# Fitting a nanobody to a helix and strand of MutS

The surface this nanobody covers is made of an acid-rich helix, a neighbouring strand and nearby loops, with hydrophobic side chains among the charges. It belongs to the DNA mismatch repair protein MutS from Bacteroidota.

Target sequence, possibly a single domain: MAKLKLDLHEIFNKSKELERSLNEIFQEAIDCKIDTIEIIHGKGTGQLKKRVLRFLQQPDIKNKYHRIDKDSKNFGRLFVYFKF

Starting nanobody: QVQLQESGGGLVQAGGSLTLSCAVSGLTFSKNTMGWFRQAPGKEREFVAAIGPSGRNAYYTDSVKGRFTISRDNAKNTVFLQMNSLKPEDTAVYYCAATDGYSVVGRARESSYDYWGQGTQVTVSS

A model of the two together, with the target as the first chain:
């Protein structure tokens, strides 16, 4: 099962770069028909996780994926699954 | 085992063009960010360009924007660097590099890349 990984540890302070990176990995997954994205947002204060979840709830983004898995065993990451 | 092999380097006059190629084996090529770095004599290795798995997202260091183009052919497991309007300051050993997976952040950072080629010399004479 092919998977793309986005590690956000390096950009957590820059909101415009965050949204650009999320849009880019969605485009890459769709273009390459990769059915899973792993997003590593870290455990910190939860601010980065909250911003990632807000991005994923936008109507035009939500229409692109099948479901999200908030890994209950590793709170520093989540998965986005596509159906192609 | 992962292998990256650069080719296409050589001697060229200022203002000229070269195309570098990097053949990749031992990876699922369509899942990797590919990059080009260069090292001039007496300097640290520096980022030149990177391209995402689809080939649609390319990034360049400022000094090469508008002159260099990175591209990839996923059917041939090959990444390219088209270098136009070459200048003497472009003289360097050019390295092909690959991440272990797709990397959006840190694509200009040497430490983000897990696999490296041996390098190809580009010399631009004035």
């Amino acid at each position: 099962m092919a998977k793309l990984k986005l590690d956000l540890h390096e950009i957590f302070n820059k909101s415009k770069e965050l949204e650009r990176s999320l849009n880019e990995i969605f485009q890459e997954a769709i273009d390459c028909k990769i059915d899973t994205i792993e997003i590593i947002h870290g455990k910190g204060t939860g601010q980065l996780k909250k911003r990632v979840l807000r991005f994923l709830q936008q109507p035009d983004i939500k229409n692109k994926y099948h479901r999200i898995d908030k890994d209950s065993k590793n709170f520093g990451r989540l998965f986005v699954y596509f159906k192609f | 085992q992962v292998q990256l092999q650069e080719s296409g380097g050589g001697l060229v006059q200022a203002g000229g063009s070269l195309t570098l190629s990097c053949a990749v084996s031992g990876l699922t090529f369509s899942k990797n960010t590919m990059g080009w770095f260069r090292q001039a004599p007496g300097k640290e290795r520096e980022f030149v360009a990177a391209i995402g798995p689809s080939g649609r997202n390319a990034y360049y260091t400022d000094s090469v924007k508008g002159r260099f183009t990175i591209s990839r052919d996923n059917a041939k497991n090959t990444v390219f660097l088209q270098m136009n309007s070459l200048k003497p300051e472009d003289t360097a050993v050019y390295y092909c590099a690959a991440t272990d997976g797709y990397s959006v952040v840190g694509r200009a950072r040497e430490s983000s890349y897990d696999y490296w080629g041996q390098g190809t010399q580009v010399t631009v004479s004035s």

Numbering runs sequentially along each chain, without an antibody scheme. Every structure and binding outcome here is computed, and none is measured. Each round makes replacements in the nanobody and compares the result with the incumbent, the best design so far.

## Round 1: Gly52Asn/Val105Met

Gly52Asn/Val105Met is predicted to impair binding. In the incumbent, CDR2's Gly52 grazes the target's Glu28, while CDR3's Val105 rests against its Glu10 and Ile11. Either larger side chain might crowd the interface, but the variant has no reliable pose to confirm this.

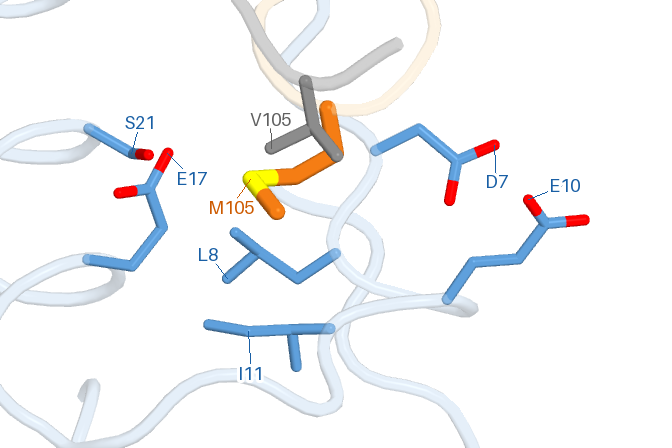
Val105Met near the target's Glu10 and Ile11, with the old side chain gray, the new one orange and target residues blue. The close-ups each come from a single predicted structure, whose polar contacts are dashed; the discussion ignores those that don't recur across predictions.

## Round 2: Ser54Leu/Tyr102Lys

This pair makes a poorer predicted binder. Ser54 in CDR2 hydrogen-bonds to the target's Glu28, and Tyr102 in CDR3 lies against that residue and Glu24, hydrogen-bonding to the latter. The new pose is uncertain, but leucine lacks a hydroxyl and lysine lacks the broad ring.

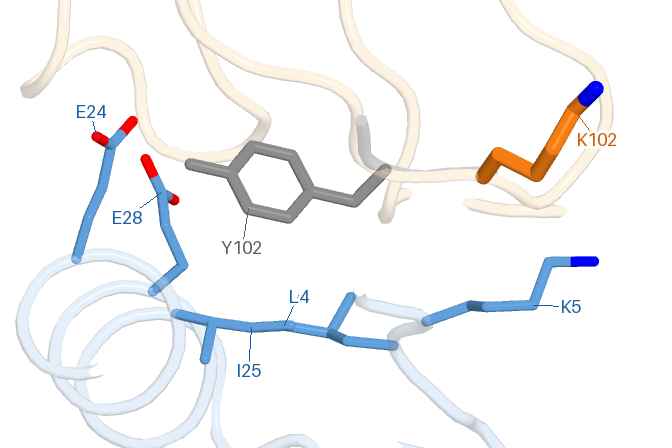
Tyr102Lys laid onto the incumbent's pose, near the target's Glu24 and Glu28.

## Round 3: Arg56Pro/Arg107His

Arg56Pro/Arg107His is predicted to be harmful. CDR2's Arg56 touches the target's Gln27 and forms a salt bridge with its Asp31, whereas CDR3's Arg107 has no lasting contact. Proline cannot make that bridge, a plausible cause, though the variant cannot be placed with confidence.

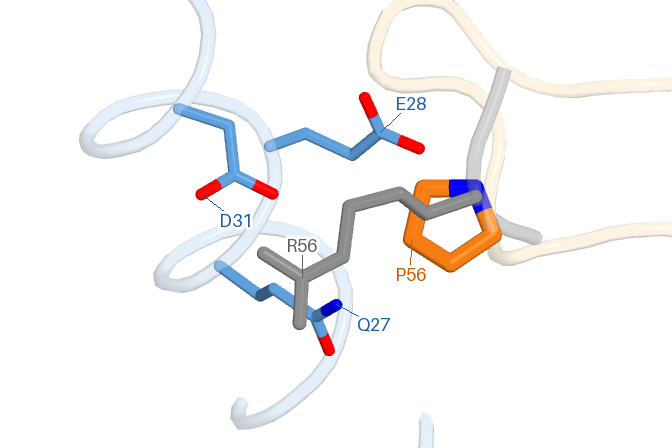
Arg56Pro laid onto the incumbent's pose, near the target's Gln27 and Asp31.

## Round 4: Ser54Phe/Tyr59Arg

Binding is predicted to suffer with Ser54Phe/Tyr59Arg, and no dependable pose emerges. Phenylalanine offers no polar group to the target's Glu28. Arginine might seem suited to the target's Glu24, but it replaces a CDR2 tyrosine that already leans on that residue and hydrogen-bonds to it.

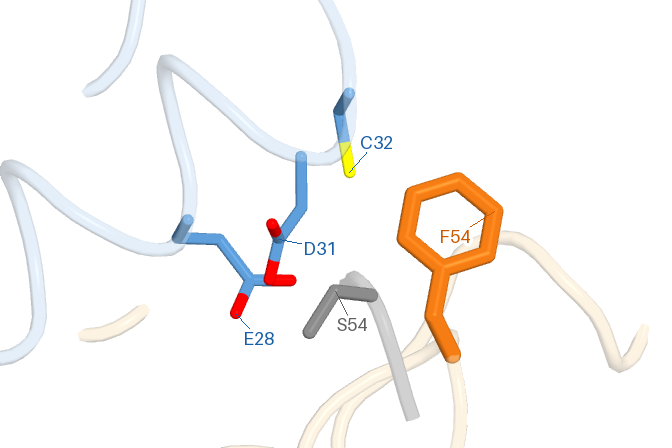
Ser54Phe beside the target's Glu28, Asp31 and Cys32.

## Round 5: Tyr102Lys/Arg107Tyr

The result is a poorer predicted binder, with an unresolved pose. Since Arg107 has no stable contact to lose, suspicion falls on Tyr102Lys, shared with round 2. A positive charge may not substitute for the ring's fit against the target's Glu24 and Glu28.

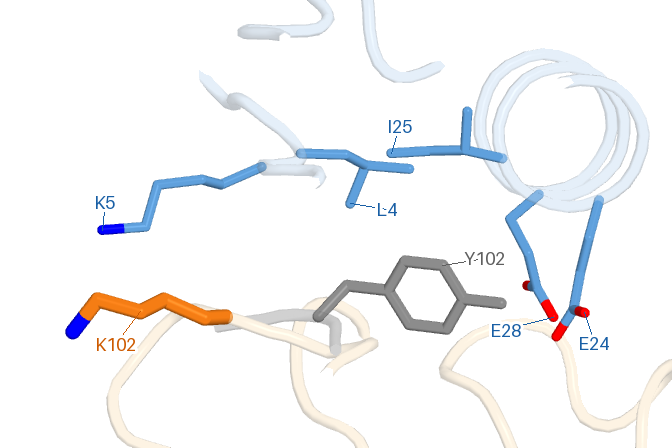
Tyr102Lys laid onto the incumbent's pose, by the target's Glu24, Ile25 and Glu28.

## Round 6: Asp100Thr/Gly101Tyr

Asp100Thr/Gly101Tyr is predicted to improve binding and becomes the incumbent. Neither original CDR3 residue holds a steady contact. Now Thr100 makes a backbone-to-backbone hydrogen bond with the target's Lys5, and Tyr101 lies against its Lys5 and Asp7.

The binder's Tyr102 also pairs its backbone with Lys5, while its Val104 loses touch with the target's Leu6. CDR3 seems to gain by settling along the strand, though the credit cannot be divided between the replacements.

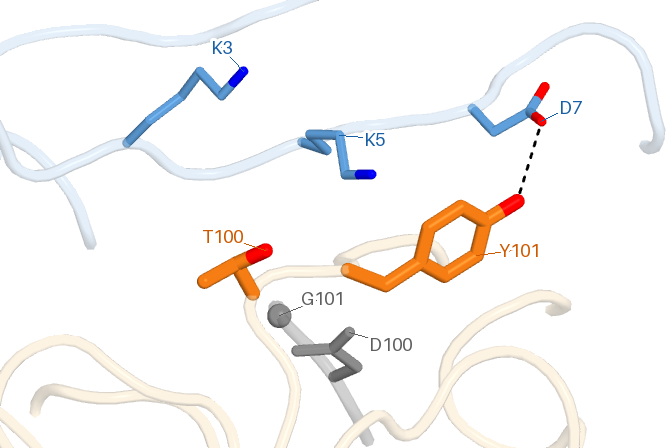
Gly101Tyr and Asp100Thr alongside the target's Lys3, Lys5 and Asp7.

## Round 7: Gly52Arg/Tyr102Trp

This variant is a far poorer predicted binder, with no trustworthy pose. Tyr102 now links the target's strand at Lys5 to its helix at Glu24, Ile25 and Glu28. Tryptophan is bulkier and lacks the hydroxyl, while arginine may not fit where Gly52 skims the helix.

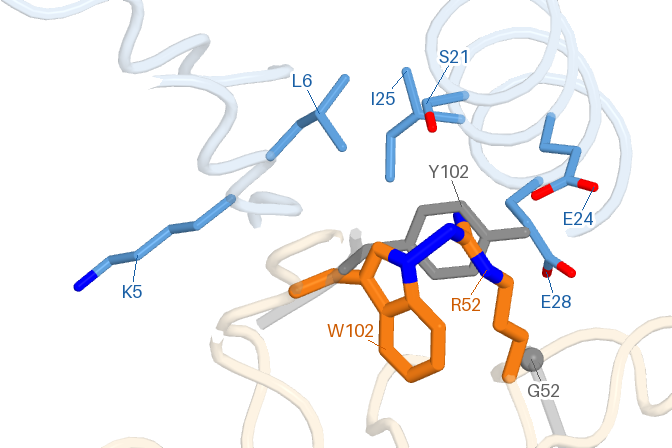
Tyr102Trp and Gly52Arg with the target's Lys5, Glu24, Ile25 and Glu28.

## Round 8: Ser54Tyr/Arg109Ile

Ser54Tyr/Arg109Ile is predicted to be very harmful. Isoleucine cannot keep the salt bridge from CDR3's Arg109 to the target's Glu10, and tyrosine may be too large to take over serine's bonding to the target's Glu28. The model settles on no clear arrangement.

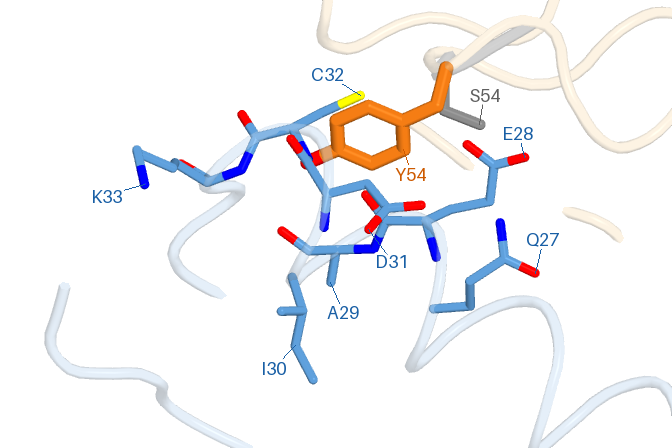
Ser54Tyr laid onto the incumbent's pose, near the target's Glu28, Asp31 and Cys32.

## Round 9: Thr100Glu/Tyr102Asp

These replacements are predicted to impair binding severely. Both original residues pair their backbones with the target's Lys5. The new pose is unreliable, but aspartate would bring negative charge toward the target's Glu24 and Glu28, making repulsion a reasonable guess.

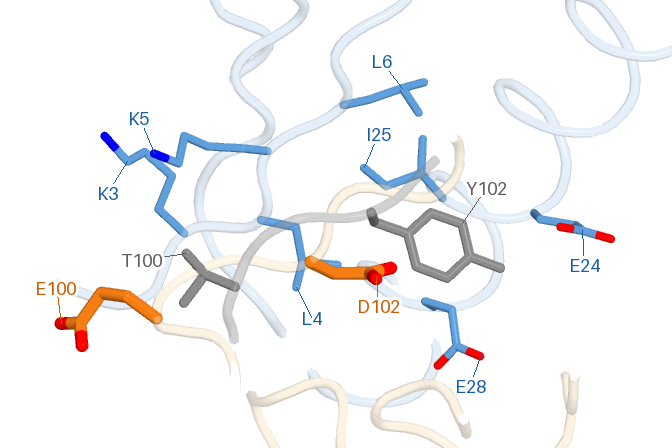
Tyr102Asp and Thr100Glu laid onto the incumbent's pose, near the target's Lys5, Glu24 and Glu28.

## Round 10: Pro53Leu/Asn57Ser

Pro53Leu/Asn57Ser gives a much poorer predicted binder whose placement is uncertain. In CDR2, Pro53 nestles among the target's Leu4, Glu28, Cys32 and Ile34, while Asn57 touches its Glu24 and hydrogen-bonds to Glu28. Leucine may loosen the loop, and serine may be too short for that bond.

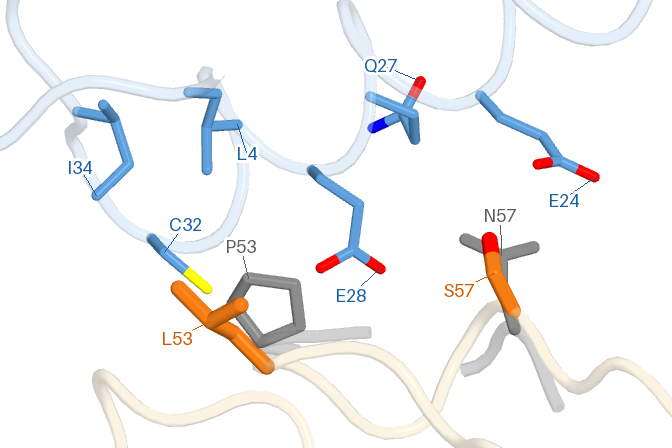
Pro53Leu and Asn57Ser with the target's Leu4, Glu24, Glu28, Cys32 and Ile34.

## Round 11: Pro53Leu/Asn57Asp

Pro53Leu/Asn57Asp is predicted to be harmful. Leu53 keeps the target's Leu4, Cys32 and Ile34 but loses Glu28, and the binder's Arg56 leaves the target's Gln27. Asp57 trades a hydrogen bond for likely repulsion from the target's Glu24 and Glu28. The contacts do not explain why aspartate fares less badly than serine with the same leucine.

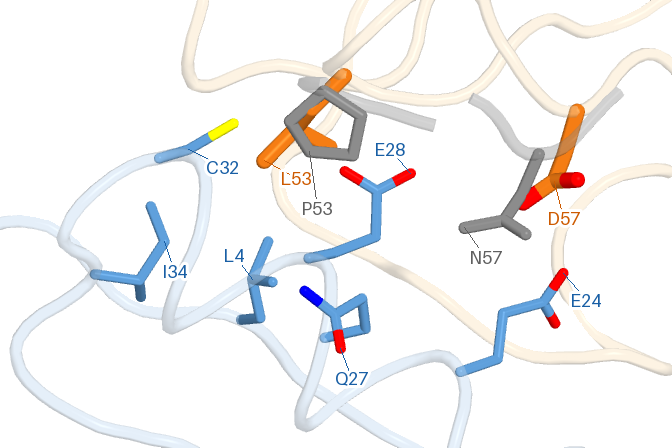
Pro53Leu and Asn57Asp near the target's Leu4, Glu24, Glu28 and Cys32.

## Round 12: Ser54Tyr/Thr100Gln

Predicted binding is greatly impaired by Ser54Tyr/Thr100Gln, and the pose is in doubt. A large ring again replaces the serine bonded to the target's Glu28. Glutamine could in principle keep the backbone bond to the target's Lys5, but may favor a different loop shape from branched threonine.

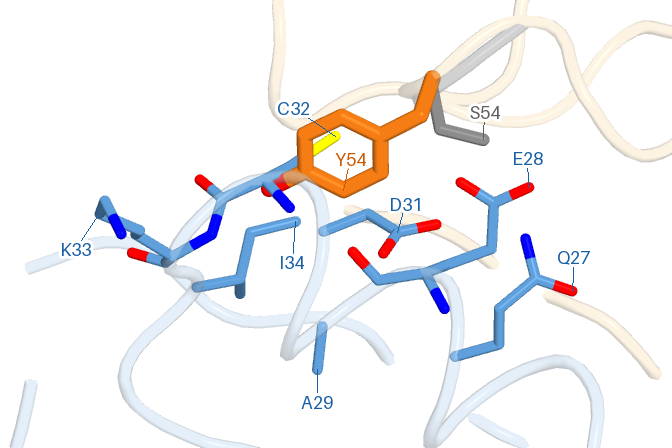
Ser54Tyr laid onto the incumbent's pose, by the target's Glu28, Asp31 and Cys32.

## Round 13: Gly52Tyr/Tyr102Lys

This combination is predicted to be highly harmful, leaving no credible pose. It adds bulk where Gly52 brushes the target's Glu28 and removes the ring that spans helix and strand. Either could be responsible.

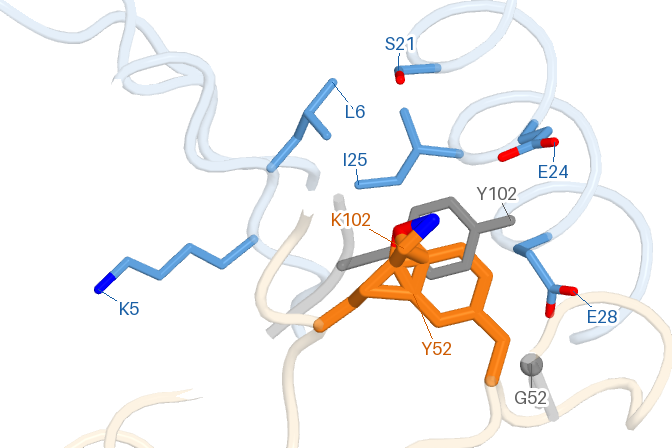
Tyr102Lys and Gly52Tyr with the target's Lys5, Glu24, Ile25 and Glu28.

## Round 14: Lys31Ser/Val105Pro

Lys31Ser/Val105Pro is a far better predicted binder and takes over as incumbent. CDR1's Lys31 lies against the target's Ala2 and Ile34, whereas serine only skims these, along with Lys3 and Leu4. Pro105 exchanges valine's hold on the target's Glu10 and Ile11 for glancing contact with Glu17, Arg20 and Ser21. The binder's Arg107 now meets the target's Phe12.

These contacts hardly explain so large a gain. Proline may steady CDR3, or serine may relieve crowding.

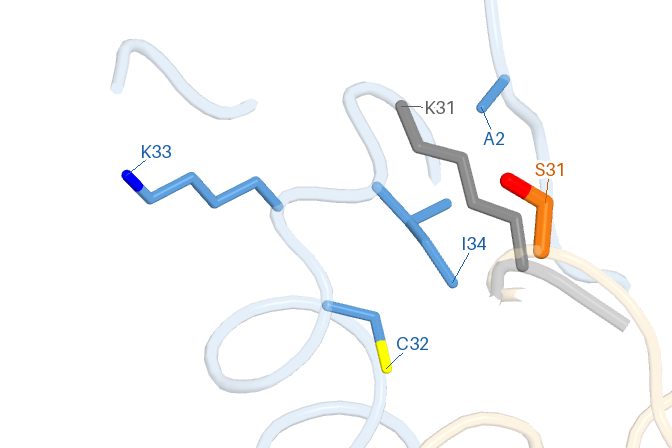
Lys31Ser beside the target's Ala2, Cys32, Lys33 and Ile34.

## Round 15: Pro53Asp/Tyr59Trp

Pro53Asp/Tyr59Trp is predicted to impair binding sharply. No convincing pose is found, but aspartate would put a charge by the target's hydrophobic Leu4 and Ile34 and acidic Glu28. Tryptophan also drops the hydroxyl with which Tyr59 can bond to the target's Glu24.

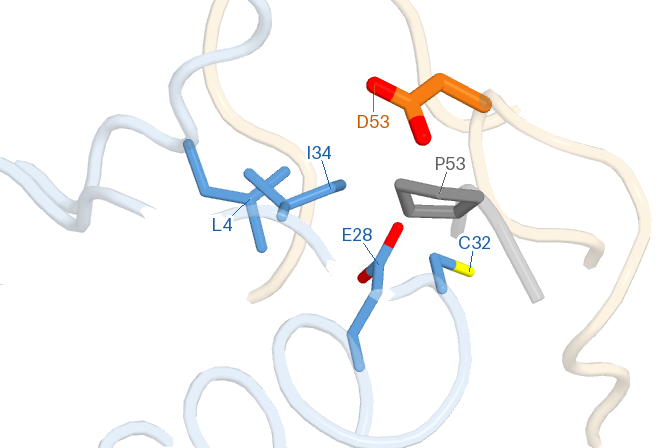
Pro53Asp among the target's Leu4, Glu28, Cys32 and Ile34.

## Round 16: Ser54Asn/Arg107Ala

Ser54Asn/Arg107Ala is predicted to be helpful and is carried forward. Asn54 keeps the backbone hydrogen bond to the target's Glu28. It gives up serine's other bond there, but rests against Glu28 and Asp31 and hydrogen-bonds to the latter. A compact amide may suit these acids where bulkier residues do not.

Ala107 loses the target's Phe12, the binder's Pro105 gains the target's Glu10, and its Arg56 loses contact with Gln27. Neither replacement can be credited alone.

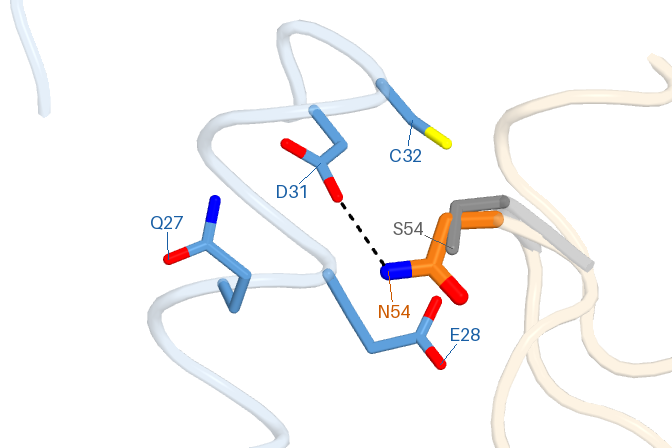
Ser54Asn beside the target's Gln27, Glu28, Asp31 and Cys32.

## What this surface wants

The best design carries Lys31Ser/Ser54Asn/Asp100Thr/Gly101Tyr/Val105Pro/Arg107Ala. It is a far better predicted binder than the starting nanobody, with a confidently modelled interface.

Final sequence: QVQLQESGGGLVQAGGSLTLSCAVSGLTFSSNTMGWFRQAPGKEREFVAAIGPNGRNAYYTDSVKGRFTISRDNAKNTVFLQMNSLKPEDTAVYYCAATTYYSVPGAARESSYDYWGQGTQVTVSS

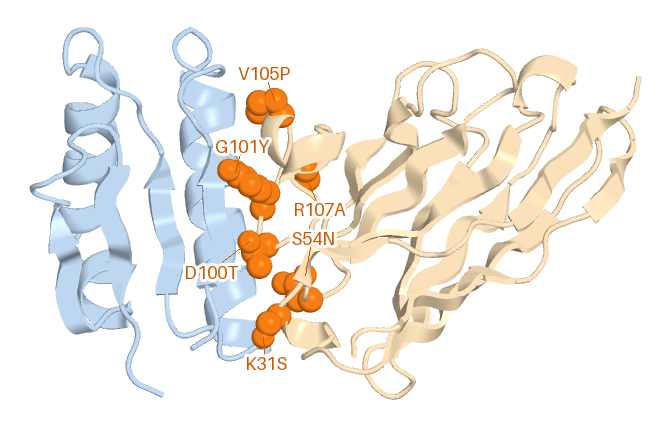
The final complex, with the target pale blue, the binder pale orange and side chains that differ from the start as orange spheres.

Along the target's helix, the predictions favor neutral hydrogen-bond donors: the binder's Asn54 for Glu28 and Asp31, Asn57 for Glu28, and Tyr59 and Tyr102 for Glu24. The binder's Pro53 covers the target's hydrophobic Leu4, Cys32 and Ile34. Arginines supply the salt bridges, Arg56 to the target's Asp31 and Arg109, in the final model, to its Asp7.

Along the strand, they favor backbone pairing of the binder's Thr100 and Tyr102 with the target's Lys5, with the ring of Tyr101 across Lys5 and Asp7. The binder's Ser31 and Pro105 arrive together with the largest predicted gain and are worth keeping as a pair.

They disfavor enlarging the binder's Gly52, placing bulky residues at 54, putting acids at 53 or 57, and replacing Tyr102, even with a positive charge. Because replacements always come in pairs, each single-position preference remains an inference.